Engineer: The binder covers a largely hydrophobic patch of helices and strands on the bacterial cell filamentation protein Fic. It is an antibody Fv, with heavy (HC) and light (LC) chains.

Target: MKNKQVKNNVVVYQAKNGAIELRGDSVRETIWANRMQMAKMFGVNPQAISKHIQNIYKEKELIKTATSSKLELVQTEGKRAVVRSVEMYNLDMIIAVSHAM

Starting design: VH: DVQLQESGPSLVKPSQTLSLTCSVTGDSVSNFIWSWIRKFPGNRLEYMGYVYSEDYSNYNPSLKSRISITRDTSKNQYYLDLNSVTTEDTATYYCANLIRLYWGQGTLVTVSA VL: DIVLTQSPATLSVTPGNSVSLSCRASQSVGKLLHWYQQKSHESPRLLIKAASKRASGIPSRFSGSGSGTDFTLSINSVETEDFGMYFCQQFLGGPATFGGGTKLEIK

Modelled complex:
Amino acid sequence: MKNKQVKNNVVVYQAKNGAIELRGDSVRETIWANRMQMAKMFGVNPQAISKHIQNIYKEKELIKTATSSKLELVQTEGKRAVVRSVEMYNLDMIIAVSHAM
Amino acid sequence: DVQLQESGPSLVKPSQTLSLTCSVTGDSVSNFIWSWIRKFPGNRLEYMGYVYSEDYSNYNPSLKSRISITRDTSKNQYYLDLNSVTTEDTATYYCANLIRLYWGQGTLVTVSA
Amino acid sequence: DIVLTQSPATLSVTPGNSVSLSCRASQSVGKLLHWYQQKSHESPRLLIKAASKRASGIPSRFSGSGSGTDFTLSINSVETEDFGMYFCQQFLGGPATFGGGTKLEIK
Repeated sequence: MKNKQVKNNVVVYQAKNGAIELRGDSVRETIWANRMQMAKMFGVNPQAISKHIQNIYKEKELIKTATSSKLELVQTEGKRAVVRSVEMYNLDMIIAVSHAM
Repeated sequence: DVQLQESGPSLVKPSQTLSLTCSVTGDSVSNFIWSWIRKFPGNRLEYMGYVYSEDYSNYNPSLKSRISITRDTSKNQYYLDLNSVTTEDTATYYCANLIRLYWGQGTLVTVSA
Repeated sequence: DIVLTQSPATLSVTPGNSVSLSCRASQSVGKLLHWYQQKSHESPRLLIKAASKRASGIPSRFSGSGSGTDFTLSINSVETEDFGMYFCQQFLGGPATFGGGTKLEIK
């Protein structure tokens, strides 16, 4: 059996074009995606994804602390390190958004 | 229109590895997760696991020691390998996407001496 | 693992009558519960997603309700094409799991 053990604290690399690579998380046994990635994969605009997420939380279908995480990305812009915060959603939310549509 | 089609042997001997292929059209196996599910005689369904990337798959703990699910994005296929099979592994095997809720038609695999 | 318990195991009904099928989860799944129909030698057919949302092409006689741990699939005025197996499914937090099924058969 070959299931690569990936010990990540959800390390995400940002491509030069600003895209965020979708990553597995073997520690929490889930996957993570941001709104833009979900929008691309479901063929809808990001505001539609945001509306579904807000409704899912408002109706208490999922709990925010169990399904979202903010990742801090450290990027070099010129000679400075810049920290950016990206909201990521786990597999439970990805499934819930797909089913809300 | 998304279609998932299972292929592979219909008969496997005990102790061998069961290997199946799911061919996907109308969607990309690089999108999200892709799963294998099996239905035993008697209609009990069991989630086996999913593949997400070359470096990440998730497996039902009941199978974790002997299952591997992988993908090939250039062929738009994903695969099941189940090691050391016994007659208890006789089932209809389905590929499925449990995010979008797509299912293949299923393939019966019998494990028999 | 979240256990889904379906009842009854078998439900006999005369066409034209209405029925309800139960699915109970061992812990809350919110609204993330789905219903499928499966006839012999066919793939599962999605009926209801997210407890109450009918899938595309599903007749309005099918409806779903519930949240948390207690879910119901209702079929108003059962037609002969509705006979077969029905099962529920969840995928929250851990492995996906399925109910044991309810067989809907002609009385």

How should I read the trials?

Analyst: Structures and binding effects alike are a prediction model's presumably reasonable guesses, not measurements. Each trial is compared with the parent, the best design so far. Numbering runs sequentially along each chain, and residues without HC or LC are the target's.

Engineer: What do HC I99L in CDR-H3 and LC G93R in CDR-L3 do?

Analyst: The modelled interaction holds level, so the parent stays. The pose shifts, and HC Leu99 trades packing on Phe42 and Leu91 for Ile95 and Ser98. LC Arg93 loses glycine's backbone hydrogen bond to Asp92.

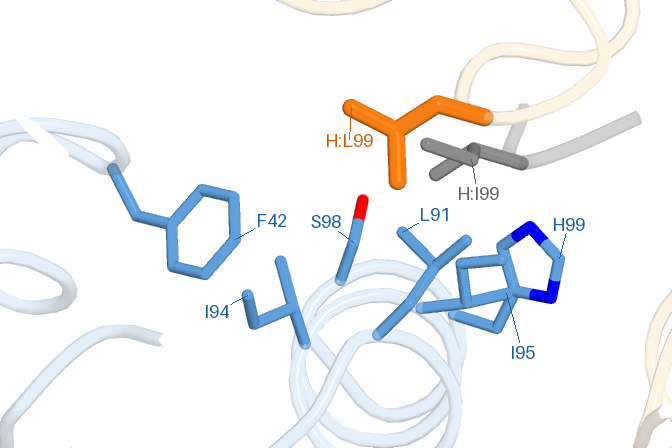
HC I99L near Phe42, Leu91, Ile95 and Ser98, with the old side chain gray, the new orange and target residues blue. These views use one predicted model apiece and draw its polar contacts as dashes; some don't hold up in repeat predictions, and the text doesn't count them.

Engineer: And HC Y59W in CDR-H2 with LC K31L in CDR-L1?

Analyst: The modelled interaction gets far weaker. HC Tyr59 has no steady contact in the parent, while LC Lys31 lies against Glu61. Losing that charge pairing might matter, but the variant cannot be placed reliably, leaving the cause open.

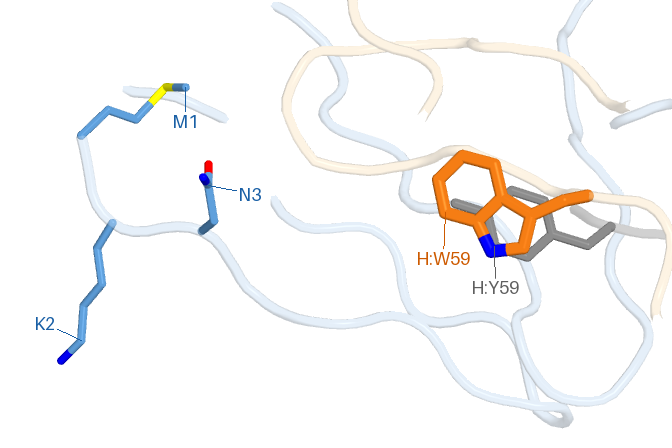
HC Y59W with Met1, Lys2 and Asn3.

Engineer: What about HC Y52F in CDR-H2?

Analyst: This makes the modelled interaction stronger and becomes the parent. The ring keeps Leu22, Gly24 and Ile31 and swaps Arg23 for Val11. HC Phe32 leaves Phe42 for Leu22, Ile31 and Leu91. Dropping the hydroxyl probably suits these nonpolar strand residues.

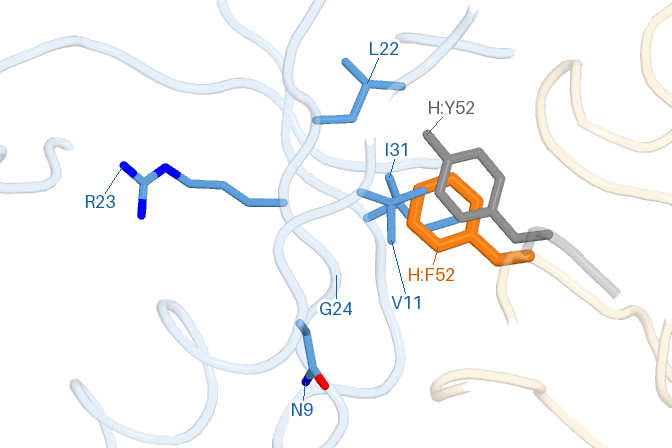
HC Y52F among Val11, Leu22, Arg23, Gly24 and Ile31.

Engineer: How does HC I99L fare with LC G93N?

Analyst: The modelled interaction gets stronger, and both carry forward. HC Leu99 adds Ile94 and Ser98 to its packing on Ile95, plus a backbone hydrogen bond to Ser98. LC Asn93 keeps the backbone bond to Asp92. Leucine may fit this helix better, but its earlier pairing was neutral, and neither mutation is isolated.

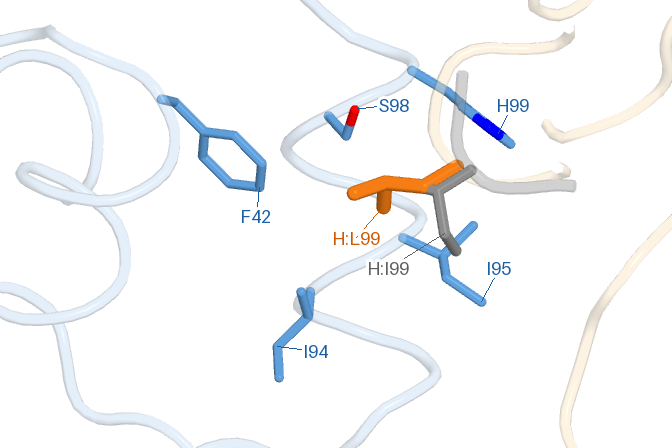
HC I99L beside Ile94, Ile95, Ser98 and His99.

Engineer: What happens with HC S30A in CDR-H1?

Analyst: The modelled interaction is essentially unchanged, and the parent stands. Serine only grazes Tyr13 and Gln14, and alanine makes no lasting contact, so the hydroxyl seems dispensable.

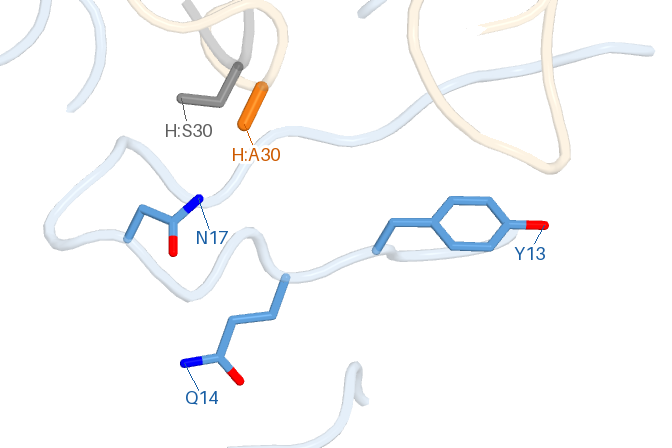
HC S30A near Tyr13 and Gln14.

Engineer: And HC S30P?

Analyst: Here the modelled interaction gets weaker. Proline brushes the same residues as serine, while HC Tyr56 loses Gly24. Since alanine is tolerated, proline's backbone constraint is a plausible cause.

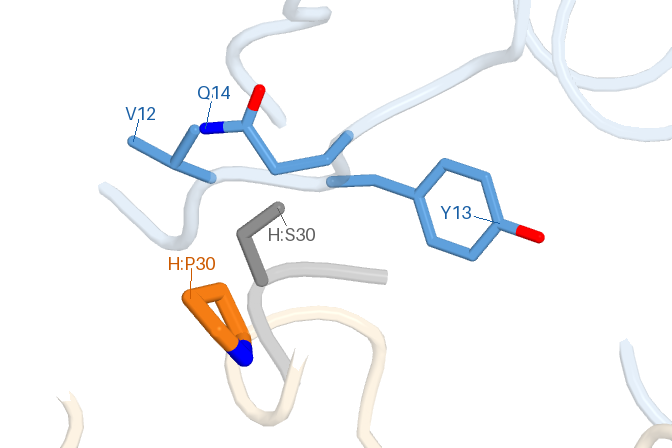
HC S30P near Val12, Tyr13 and Gln14.

Engineer: What comes of LC L32M in CDR-L1 with LC N93R?

Analyst: The modelled interaction stays about the same, so neither is kept. Methionine reaches beyond Ala96 to Ile56, Glu61 and Ala100. Arginine bonds to the Glu61 backbone instead of Asp92, and LC Leu92 also leaves Asp92. Gains and losses may cancel.

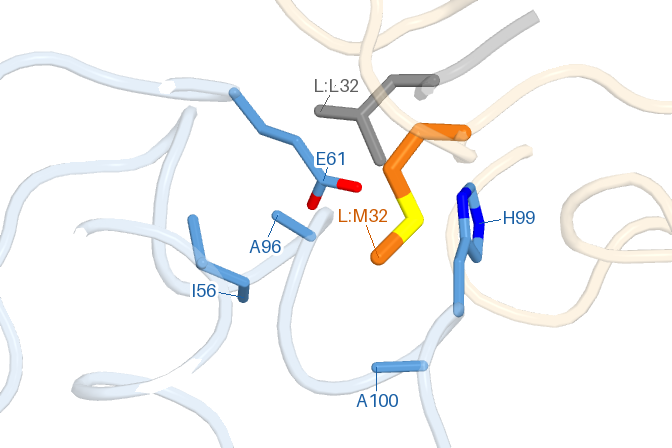
LC L32M with Ile56, Glu61, Ala96 and Ala100.

Engineer: How about HC R100K in CDR-H3 with LC P95M in CDR-L3?

Analyst: The modelled interaction gets stronger, making this the parent. HC Arg100 only skims Met41 and Phe42, and neither new residue touches the target steadily. Elsewhere, HC Tyr56 gains Glu29 and LC Lys53 gains Ala100, while LC Lys49 loses His99. These contacts don't clearly explain the gain.

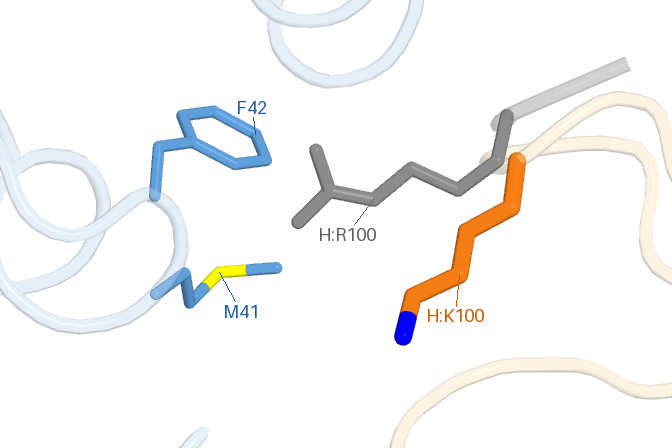
HC R100K near Met41 and Phe42.

Engineer: What follows from HC I33P in CDR-H1 with HC F52Y?

Analyst: A far weaker modelled interaction. Proline, like isoleucine, only grazes Ile31 and Leu91. Tyrosine loses Val11 and Gly24, and HC Phe32 loses Leu22, Ile31 and Leu91. That fits the earlier preference for phenylalanine, though proline may also distort its loop.

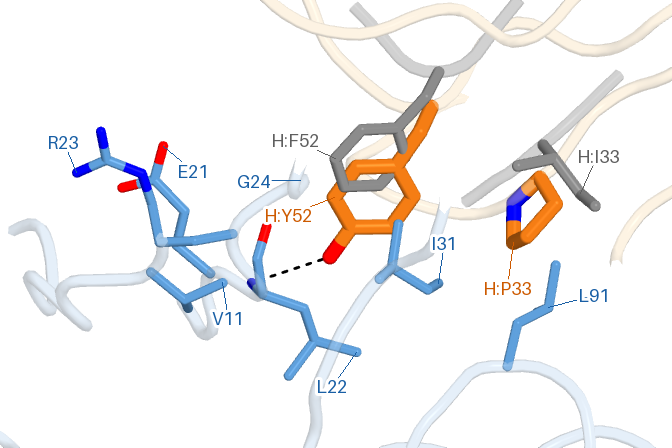
HC F52Y and I33P with Val11, Leu22, Gly24, Ile31 and Leu91.

Engineer: And LC N93D?

Analyst: The modelled interaction hardly moves, and asparagine stays. Aspartate brings a like charge near Asp92 but retains the backbone hydrogen bond, which suggests the side chain matters little.

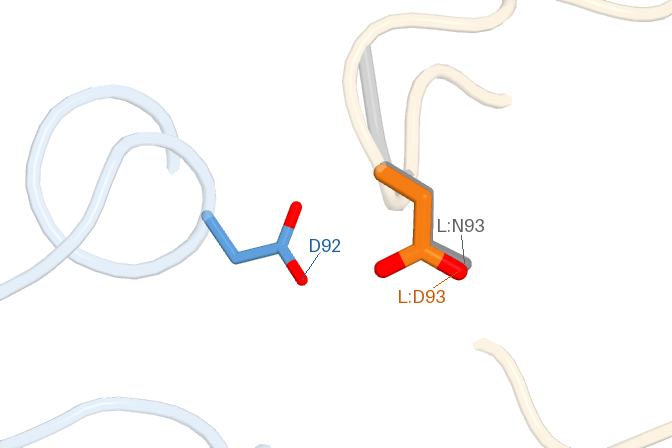
LC N93D beside Asp92.

Engineer: What about HC F52L with HC Y56R, both in CDR-H2?

Analyst: Together they make the modelled interaction weaker. Leucine retains only Ile31. Arginine touches Val11 and Gly24 but gives up tyrosine's packing on Asp25, Ser26, Glu29 and Ile31 and its bond to the Thr30 backbone. Flat rings probably cover these strands better.

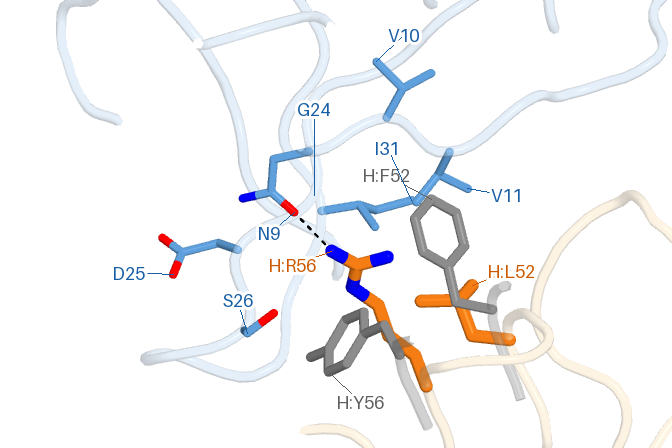
HC Y56R and F52L with Val11, Gly24, Asp25, Ser26 and Ile31.

Engineer: What does HC L101Y do in CDR-H3?

Analyst: The modelled interaction gets weaker. Tyrosine still rests on His99 and adds a hydrogen bond to it, but HC Leu99 loses its backbone bond there and LC Lys53 loses its packing on Ala100. The larger ring may displace its neighbours.

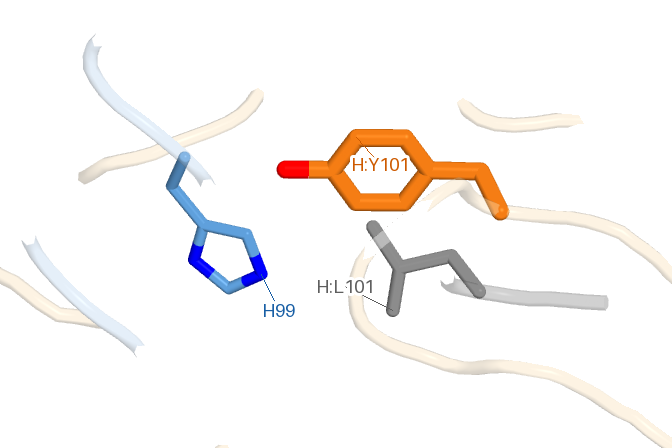
HC L101Y beside His99.

Engineer: And HC L101Y together with HC Y50R in CDR-H2?

Analyst: Now the modelled interaction is far weaker. HC Tyr101 contacts His99 as before. Arginine abandons tyrosine's packing on Ile31 and Leu91 for a bond to the Glu29 backbone, and HC Phe52 loses Leu22 and Gly24. The steeper drop suggests a charge suits this hydrophobic spot poorly.

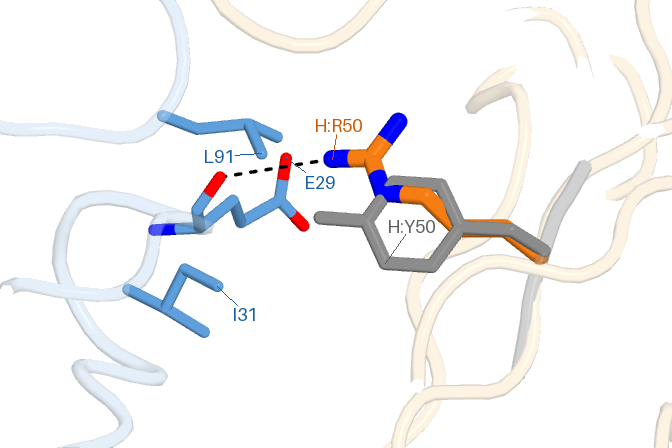
HC Y50R with Glu29, Ile31 and Leu91.

Engineer: How do HC N31S in CDR-H1 and HC Y50P fare?

Analyst: They give a weaker modelled interaction. Serine keeps Tyr13 but loses asparagine's bond to the Gln14 backbone, and proline loses Ile31 and Leu91. Either loss could be responsible.

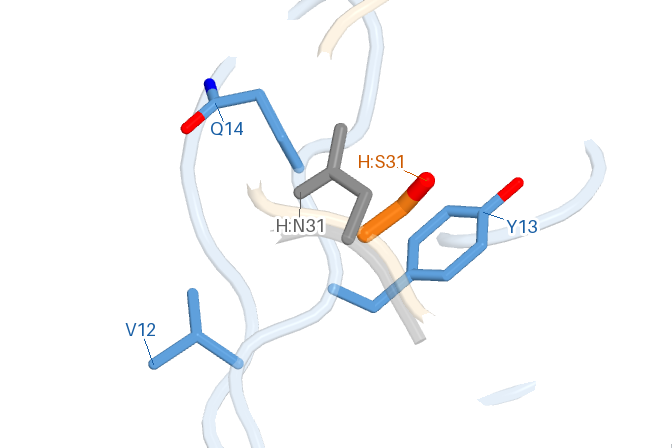
HC N31S near Val12, Tyr13 and Gln14.

Engineer: What about HC F32W in CDR-H1?

Analyst: With tryptophan, the modelled interaction gets weaker. It keeps Leu22, Met41 and Ile94 and reaches Ala33 and Met38, but loses Tyr13, Ile31 and Leu91. Phenylalanine's smaller ring seems to fit better between strands and helices.

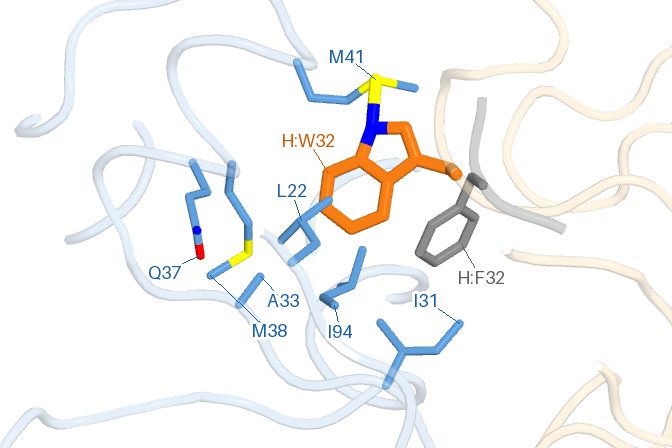
HC F32W among Leu22, Ile31, Ala33, Met38, Met41 and Ile94.

Engineer: And HC L98K with HC L101F, both in CDR-H3?

Analyst: The modelled interaction comes out weaker. Lysine retains the backbone bond to His99 and phenylalanine the packing on it, but the pose shifts and HC Phe32 loses Leu22, Ile31 and Leu91. The new charge or the added bulk could be the cause.

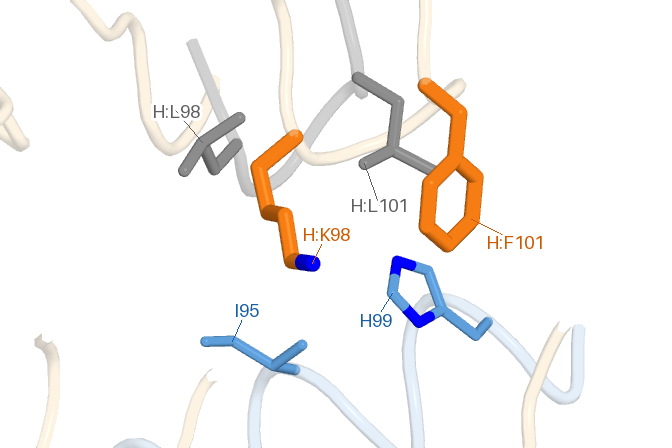
HC L98K and L101F near Ile95 and His99.

Engineer: Which design is best overall?

Analyst: The one carrying HC Y52F, I99L and R100K with LC G93N and P95M. Its modelled interaction is far stronger than the start's, and the predicted interface is moderately confident.

Final design: VH: DVQLQESGPSLVKPSQTLSLTCSVTGDSVSNFIWSWIRKFPGNRLEYMGYVFSEDYSNYNPSLKSRISITRDTSKNQYYLDLNSVTTEDTATYYCANLLKLYWGQGTLVTVSA VL: DIVLTQSPATLSVTPGNSVSLSCRASQSVGKLLHWYQQKSHESPRLLIKAASKRASGIPSRFSGSGSGTDFTLSINSVETEDFGMYFCQQFLNGMATFGGGTKLEIK

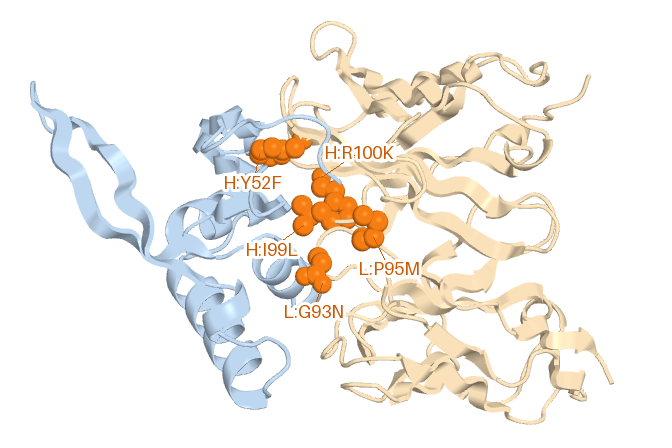
The final complex, with the target pale blue, the binder pale orange and changed side chains as orange spheres.

Engineer: So what does this target want from a binder?

Analyst: The predictions favor aromatic rings over the patch around Leu22, Ile31 and Leu91: phenylalanine at HC 32 and 52, and tyrosine at HC 50. HC Tyr56 and HC Asn31 add hydrogen bonds to the target's backbone.

Around Ile95 and His99, they favor leucines at HC 98, 99 and 101, with the first two bonding to His99 through the backbone, supported by LC His34 and LC Phe91. LC 93 bonds to Asp92 and accepts asparagine or aspartate. HC Lys100 and LC Met95 arrive together and have no clear contact role.

The predictions argue against proline at HC 30, tryptophan at HC 32, a hydroxyl at HC 52, a charge at HC 50 and, probably, rings at HC 101. A new hydrogen bond or a longer reach is not expected to help if it disrupts the existing packing.